# Side-chain replacements in an antibody against a bacterial dehydratase

The target is a putative bacterial pterin-4-alpha-carbinolamine dehydratase. The site lies mostly along a helix near its N-terminus and the loop that follows, and the binder is an antibody Fv. All structures and binding effects described here come from computation, with none observed experimentally.

Target sequence: MEVYQKNEILEKLNSLEGWNYSGETITKTYEAASFHRGIGFVAQIGILADKADHHPDLTIQYNKITVSLATHSANGITEKDFSLAEQIEKAFAQ

Starting Fv: VH: EVQLVESGGGLVQPGGSLRLSCAASGFTLSKYLMSWVRQAPGKGPEWVANIKMKSGTKHYVDSVKGRFTISRDNAKNSLYLQMNSLRAEDTAVYYCARLLNNSYTIDYWGQGTLVTVSS VL: DIQMTQSPSSLSASVGDRVTVTCRASEFSENQLNWYQQKPGKAPKVLIYADDLLASGVPSRFSGSGSGTDFTLTISSLQPEDFATYYCQQEYDYKYTFGQGTKLEIK

Folding the sequences together gives this model.
Amino acid sequence: MEVYQKNEILEKLNSLEGWNYSGETITKTYEAASFHRGIGFVAQIGILADKADHHPDLTIQYNKITVSLATHSANGITEKDFSLAEQIEKAFAQ
Amino acid sequence: EVQLVESGGGLVQPGGSLRLSCAASGFTLSKYLMSWVRQAPGKGPEWVANIKMKSGTKHYVDSVKGRFTISRDNAKNSLYLQMNSLRAEDTAVYYCARLLNNSYTIDYWGQGTLVTVSS
Amino acid sequence: DIQMTQSPSSLSASVGDRVTVTCRASEFSENQLNWYQQKPGKAPKVLIYADDLLASGVPSRFSGSGSGTDFTLTISSLQPEDFATYYCQQEYDYKYTFGQGTKLEIK
């Protein structure tokens, strides 16, 4: 699995509105319409993560859901992180 | 290949209005964070307004809020700045800018259009 | 809002010198810093982006470093074409600001 360099990460993030790179993870905070819709969104993320066998860190603050992704086994950011980020984007847009 | 061409600058009296246009070529404008940046004579650049790629969310520097409106026309691949209630301190060269989404790097600047606000 | 303070405001140096320009942010933000070069009568152009990445077509004598609130642009061997004003820029809370500039004059 190829670990992306900083410039490659930033180039890929250019098409993902609201996702940021901290030097360790790619991260976005979503604002759901309500608490229960945020919980539903988290459940969708759980399903996607299990299917991909790749799991984000999640923080829930009322209706704000923060998703952080990295590939710890590769000590970096890989295509697994971007692929899951895109699926999460699609899930939220529904 | 990427070009940003501004137009619509000129001399206007205080309280007047102008509309700036920026024709983009070599890329799809709606896929990028776009900005207007101005530079008063003898001074450094100052950010004026942003429009985000997907959401279309707009942000403005405090000094122009309520007076300026950034907008885009995706069919014409063009960015606009409507400037109302112009003041002498708005005198500057106005640049159209294309930004990288995450780093807010301006990777392309237009050549600028001069706006002069004086009696 | 964040303020960007550049140092020095101006400097003179000889061809071949190593030149260092600094930029200090008034608040820590984890956001990335960009550097631009502007020659008289021209629009600025990007030199360094995201703290330390060299922009396409920019000579390798330019480099960026730093993090947090303190950032540095270095020109390792000054050339005559490097006469210009240099600006740093950083985003904070979806807004961005520029430093006041550093004017570099060639002796």

Numbering runs sequentially along each chain. Binder residues are marked heavy-chain or light-chain, and unmarked residues belong to the target.

In the starting model, heavy-chain CDR-H2 gathers around E17 in the loop, CDR-H3 lies against L10, L13 and N14 of the helix, and light-chain CDR-L2 meets K6 and N7. Each trial is compared with the template, the best design up to that point.

## Trial 1: light-chain D51Y and D52K

Light-chain D51 only grazes K6, while light-chain D52 forms a salt bridge with it. Replacing them with tyrosine and lysine sharply reduces predicted binding, and the template stays.

The variant cannot be placed reliably on the target. Losing both carboxylates and putting a positive charge beside K6 is a plausible cause, though the two replacements cannot be separated.

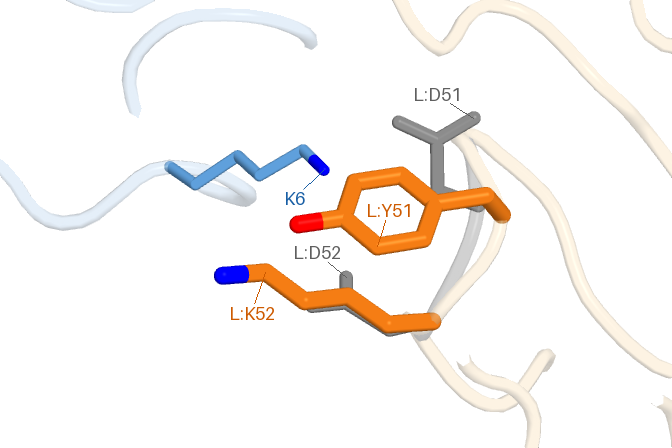
Light-chain D51Y and D52K are laid onto the template's pose near K6, with old side chains gray, new ones orange and target residues blue. Here and below, any dashes link polar atoms that lie close in one sampled model; only those that persist from model to model count as bonds in the text.

## Trial 2: heavy-chain Y32V and light-chain L53F

Heavy-chain Y32 brushes N14, and light-chain L53 rests against K6 and N7. With valine and phenylalanine in their places, predicted affinity decreases greatly, so neither is kept.

Again no dependable pose emerges. A rigid ring may fit poorly against the helix, or the lost tyrosine may have supported the neighboring antibody loops.

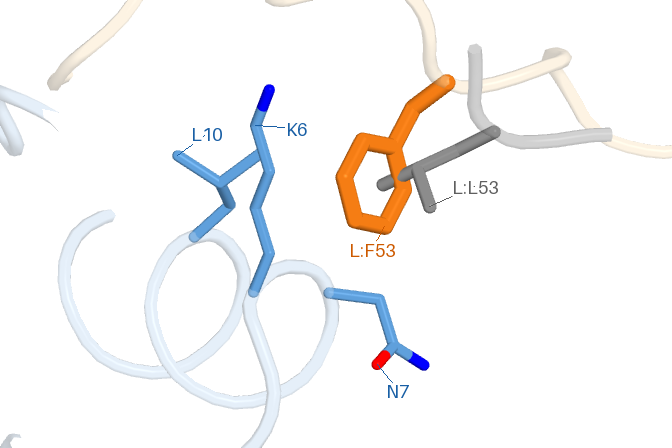
Light-chain L53F is shown with K6, N7 and L10.

## Trial 3: heavy-chain N102A

Heavy-chain N102 lies against L10 and L13 and hydrogen-bonds to N20 and the W19 backbone. Trimming it to alanine improves predicted binding, and this variant becomes the template.

The alanine gives up those hydrogen bonds but keeps the leucine contacts, and its backbone now bonds to N14. Heavy-chain L100 also comes against N14. A methyl group probably suits this hydrophobic patch better than an amide and lets CDR-H3 settle onto the helix.

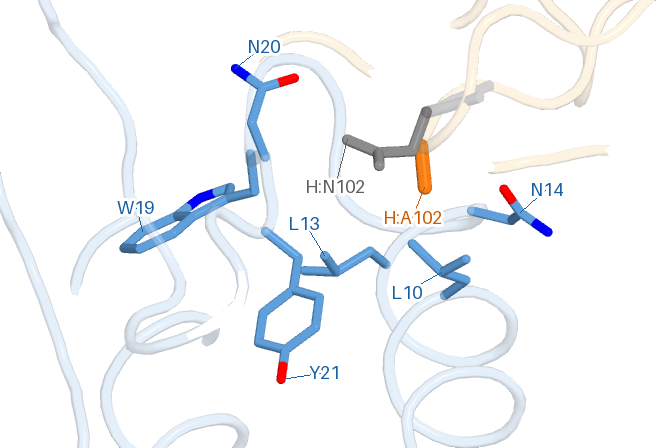
Heavy-chain N102A is shown with L10, L13, N14, W19, N20 and Y21.

## Trial 4: heavy-chain K54R and S55R

Heavy-chain K54 and S55 both hydrogen-bond to E17 through their backbones. The serine adds a side-chain bond, while the lysine leans on E17 and forms a salt bridge with E89. When both become arginine, predicted affinity decreases and the template is retained.

Neither arginine holds a lasting contact. Positive charge alone is evidently insufficient near these glutamates, and the bulky guanidinium groups may disturb the turn that cradles E17.

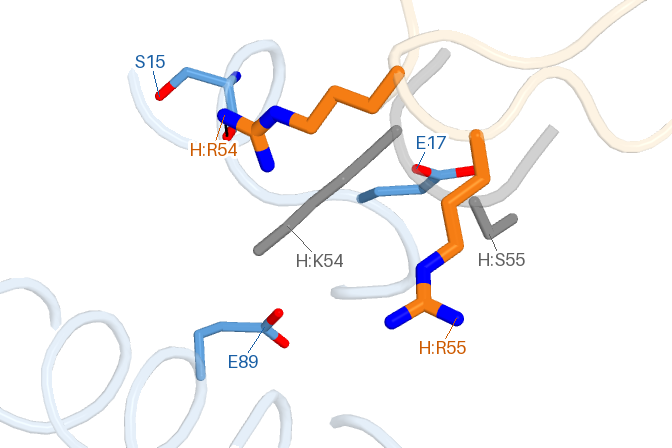
Heavy-chain K54R and S55R appear with S15, E17 and E89.

## Trial 5: heavy-chain N101G and light-chain L53T

Heavy-chain N101 hydrogen-bonds to the backbones of L13 and L16, and lies against N14, bonding to it through its own backbone. Light-chain L53 covers K6 and N7. Glycine and threonine at these positions leave predicted binding greatly reduced, and the pair is dropped.

The model finds no convincing placement. Both replacements remove contact surface, and glycine may also loosen CDR-H3, but either could be responsible.

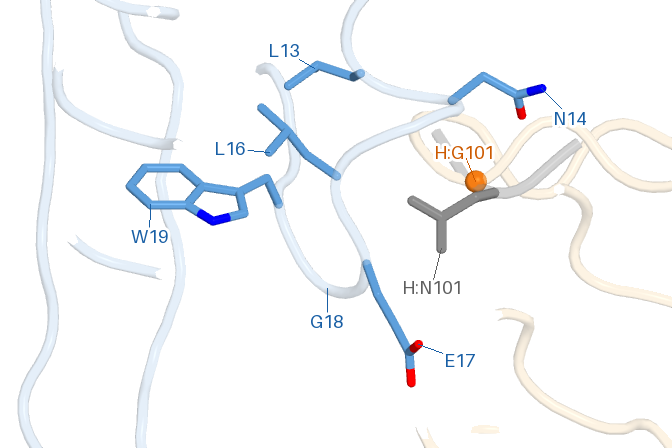
Heavy-chain N101G is shown with L13, N14, L16, E17, G18 and W19.

## Trial 6: heavy-chain L99I and light-chain Q32F

Heavy-chain L99 makes no persistent target contact, and light-chain Q32 only skims K6, L10 and Y21. Predicted affinity increases with isoleucine and phenylalanine, and both enter the template.

The phenylalanine sits against K6 and L10, heavy-chain A102 gains contact with N14, and the isoleucine stays off the target. An aromatic face suits a leucine and the aliphatic stem of a lysine, although an indirect contribution from the isoleucine remains possible.

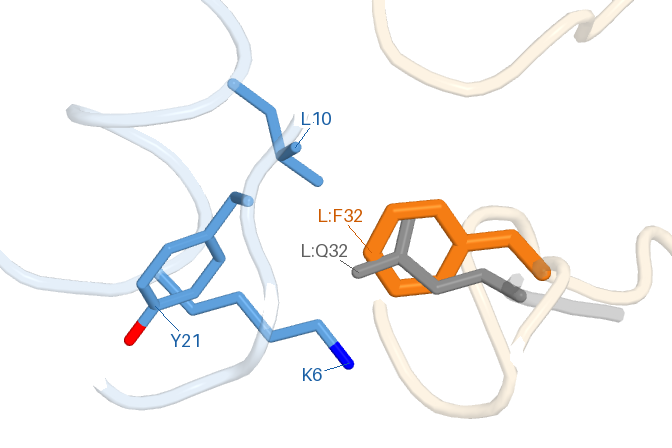
Light-chain Q32F is shown with K6, L10 and Y21.

## Trial 7: heavy-chain N101I

Isoleucine replaces heavy-chain N101, whose amide bonds to the L13 and L16 backbones beside its contact with N14. Predicted binding is essentially unchanged, so the template stands.

The isoleucine keeps the N14 contact and backbone bond but cannot make the amide's bonds. Heavy-chain M53 also loses S15, and heavy-chain K54 and S55 lose their backbone bonds to E17. Burying a nonpolar side chain may offset these losses.

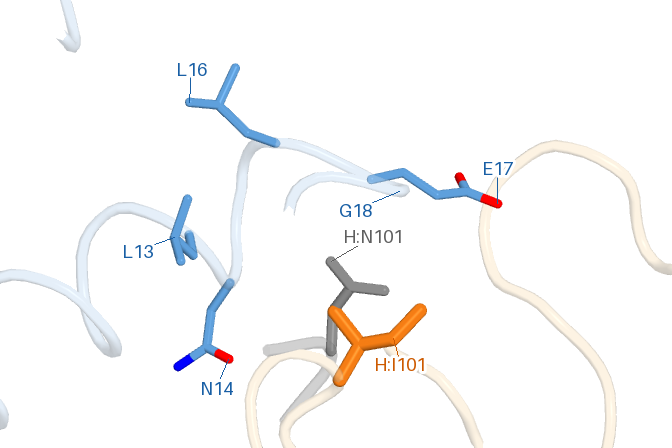
Heavy-chain N101I appears with L13, N14, L16, E17 and G18.

## Trial 8: heavy-chain K52M and T57K

Heavy-chain K52 lies alongside E17 without a salt bridge, and heavy-chain T57 has no regular target contact. Methionine and lysine here improve predicted binding and are carried forward.

The methionine still touches E17, and the new lysine does not engage the target, so the contacts leave the gain unexplained. Methionine may offer similar reach without the cost of partly burying a charge.

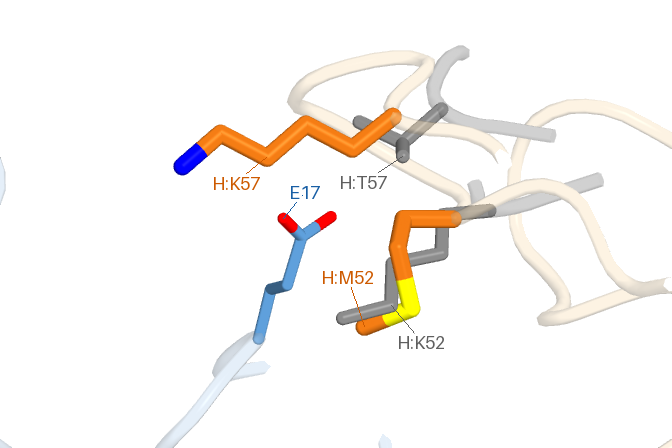
Heavy-chain K52M and T57K are shown with E17.

## Trial 9: heavy-chain N101K and Y104A

Heavy-chain N101 touches N14 and bonds to the L13 and L16 backbones, whereas heavy-chain Y104 stays clear of the target. Changing them to lysine and alanine leaves predicted affinity about level, and neither is adopted.

The lysine bonds to the backbones of L13, L16 and W19, and its own backbone bonds to N14. The alanine makes no stable contact, and heavy-chain M53 loses S15. The extra hydrogen bonding may only repay the cost of desolvating the lysine.

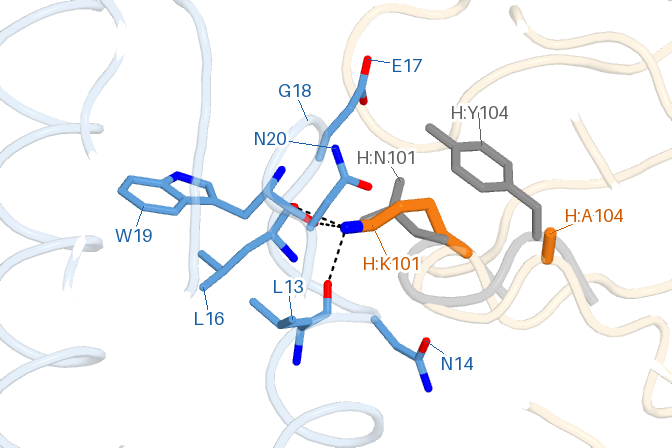
Heavy-chain N101K and Y104A are shown with L13, N14, L16, E17, G18, W19 and N20.

## Trial 10: heavy-chain M52Y and light-chain L53Q

Heavy-chain M52 rests against E17, and light-chain L53 against K6 and N7. Predicted binding is reduced with tyrosine and glutamine, leaving the template in place.

The tyrosine still meets E17, while the glutamine keeps K6 but loses N7. Leucine may cover the helix better, though the tyrosine's bulk could also matter.

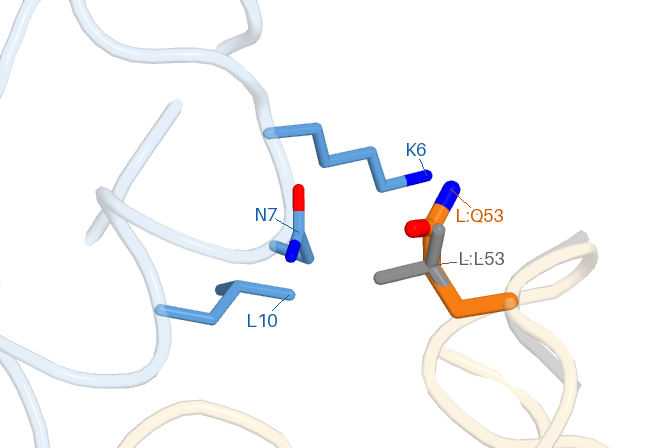
Light-chain L53Q appears with K6, N7 and L10.

## Trial 11: heavy-chain N101I and light-chain Y96L

Heavy-chain N101, which contacts N14 and the L13 and L16 backbones, again becomes isoleucine. Light-chain Y96, with no sustained target contact, becomes leucine. Predicted affinity increases, and this variant takes over as template.

The isoleucine now touches both N14 and E17 and bonds to N14 through its backbone, while the leucine remains off the target. Since the same isoleucine is neutral in trial 7, the gain may depend on the leucine reshaping the antibody's interior or on the replacements adopted in trial 8.

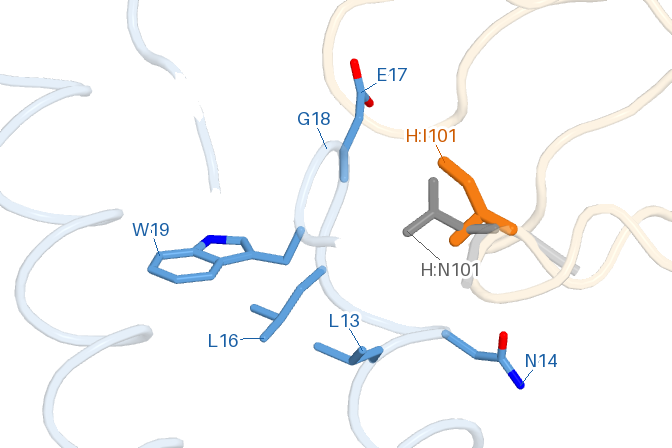
Heavy-chain N101I is shown with L13, N14, L16, E17, G18 and W19.

## Trial 12: heavy-chain L100Q and I101N

Heavy-chain L100 and I101 both lie against N14, with the isoleucine also reaching E17. Substituting glutamine and asparagine reduces predicted binding, so the template is unaltered.

The glutamine hydrogen-bonds to N14, and the asparagine recovers its bonds to the L13 and L16 backbones but lacks the E17 contact. These polar bonds, made in competition with water, appear to be worth less than the nonpolar contact they displace.

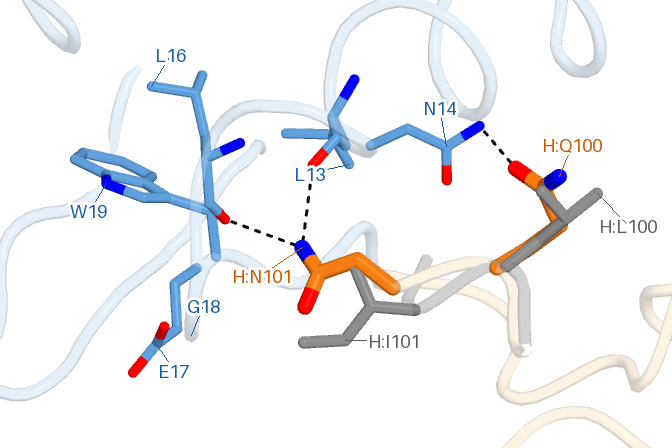
Heavy-chain L100Q and I101N are shown with L13, N14, L16, E17, G18 and W19.

## Trial 13: heavy-chain L100P and light-chain A50L

Heavy-chain L100 touches N14, and the backbone of light-chain A50 hydrogen-bonds to K6. Proline and leucine here bring a large decrease in predicted affinity and are discarded.

No trustworthy pose is obtained. Proline could distort CDR-H3, leucine could crowd K6, or both could happen.

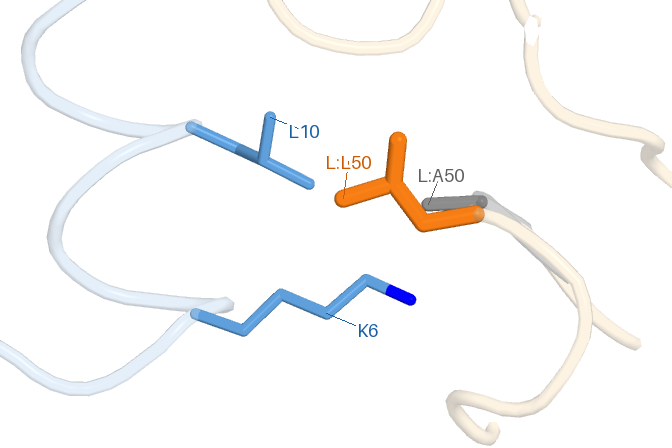
Light-chain A50L is laid onto the template's pose beside K6 and L10.

## Trial 14: heavy-chain L100N

Heavy-chain L100, lying against N14, is changed on its own to asparagine. Predicted binding is reduced, and the template keeps its leucine.

The asparagine still touches N14, and heavy-chain Y32 joins it, but heavy-chain A102 loses both its backbone bond and its close contact with N14. The leucine thus seems to help seat the rest of CDR-H3.

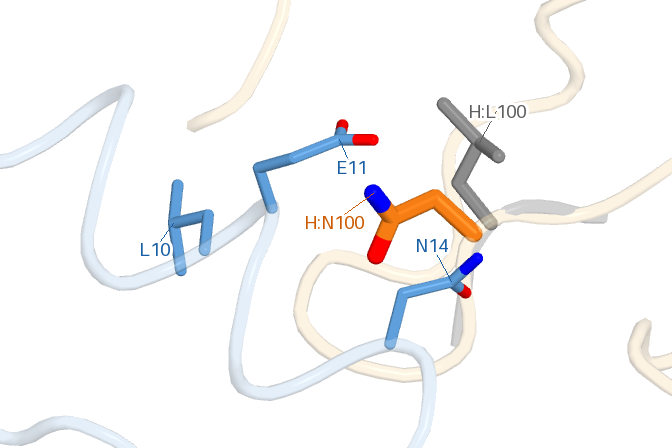
Heavy-chain L100N appears with L10, E11 and N14.

## Trial 15: heavy-chain L100H and light-chain E30H

Heavy-chain L100 contacts N14, and light-chain E30 just reaches S22. With histidine at both positions, predicted affinity decreases, and neither replacement is kept.

The heavy-chain histidine touches and hydrogen-bonds to N14, while the light-chain one does not engage the target. This fits a preference for leucine over polar side chains at heavy-chain position 100, though the lost glutamate may contribute.

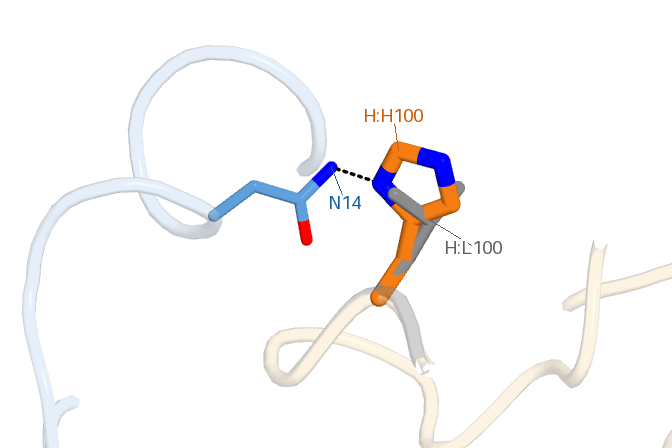
Heavy-chain L100H is shown with N14.

## Trial 16: heavy-chain M52V

Heavy-chain M52, which rests against E17, is shortened to valine. Predicted binding is reduced, so methionine stays.

Valine hardly reaches E17. Heavy-chain M53 and K54 also lose their side-by-side contact with E17, and the salt bridge to E89 disappears. A long, flexible side chain here probably helps position the whole CDR-H2 turn.

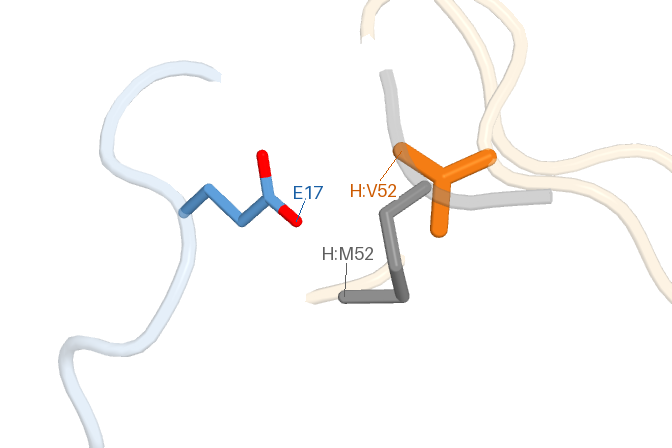
Heavy-chain M52V is shown with E17.

## The resulting design

The best design is the template from trial 11, carrying heavy-chain K52M, T57K, L99I, N101I and N102A with light-chain Q32F and Y96L. Its predicted binding is greatly improved over the start, and its interface is modelled with confidence.

Final Fv: VH: EVQLVESGGGLVQPGGSLRLSCAASGFTLSKYLMSWVRQAPGKGPEWVANIMMKSGKKHYVDSVKGRFTISRDNAKNSLYLQMNSLRAEDTAVYYCARILIASYTIDYWGQGTLVTVSS VL: DIQMTQSPSSLSASVGDRVTVTCRASEFSENFLNWYQQKPGKAPKVLIYADDLLASGVPSRFSGSGSGTDFTLTISSLQPEDFATYYCQQEYDYKLTFGQGTKLEIK

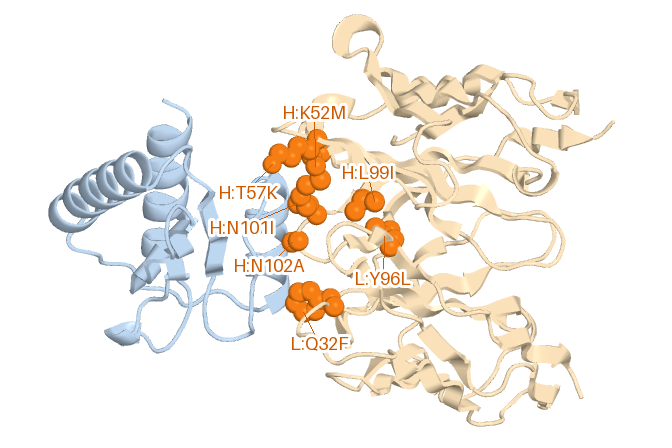
The final complex shows the target in pale blue, the binder in pale orange and side chains that differ from the start as orange spheres.

## What this target wants from a binder

Along L10, L13 and N14, the predictions favor nonpolar CDR-H3 side chains with hydrogen bonds supplied by the backbone: heavy-chain L100, a small A102 and, in the final setting, I101. Polar residues at heavy-chain position 100 fare worse even when they bond to N14.

Around E17, they favor a long, flexible heavy-chain M52, with heavy-chain K54 and S55 providing hydrogen bonds and the lysine reaching E89. At K6, they favor acidic light-chain D52, small light-chain A50, and hydrophobic cover from light-chain L53 and F32, although these positions are only tested in paired replacements.

The modelled results argue against shortening heavy-chain M52 or putting paired arginines beside E17. With less certainty about individual causes, they also discourage glycine or proline at the CDR-H3 contacts, and positive charge or added bulk in CDR-L2 near K6.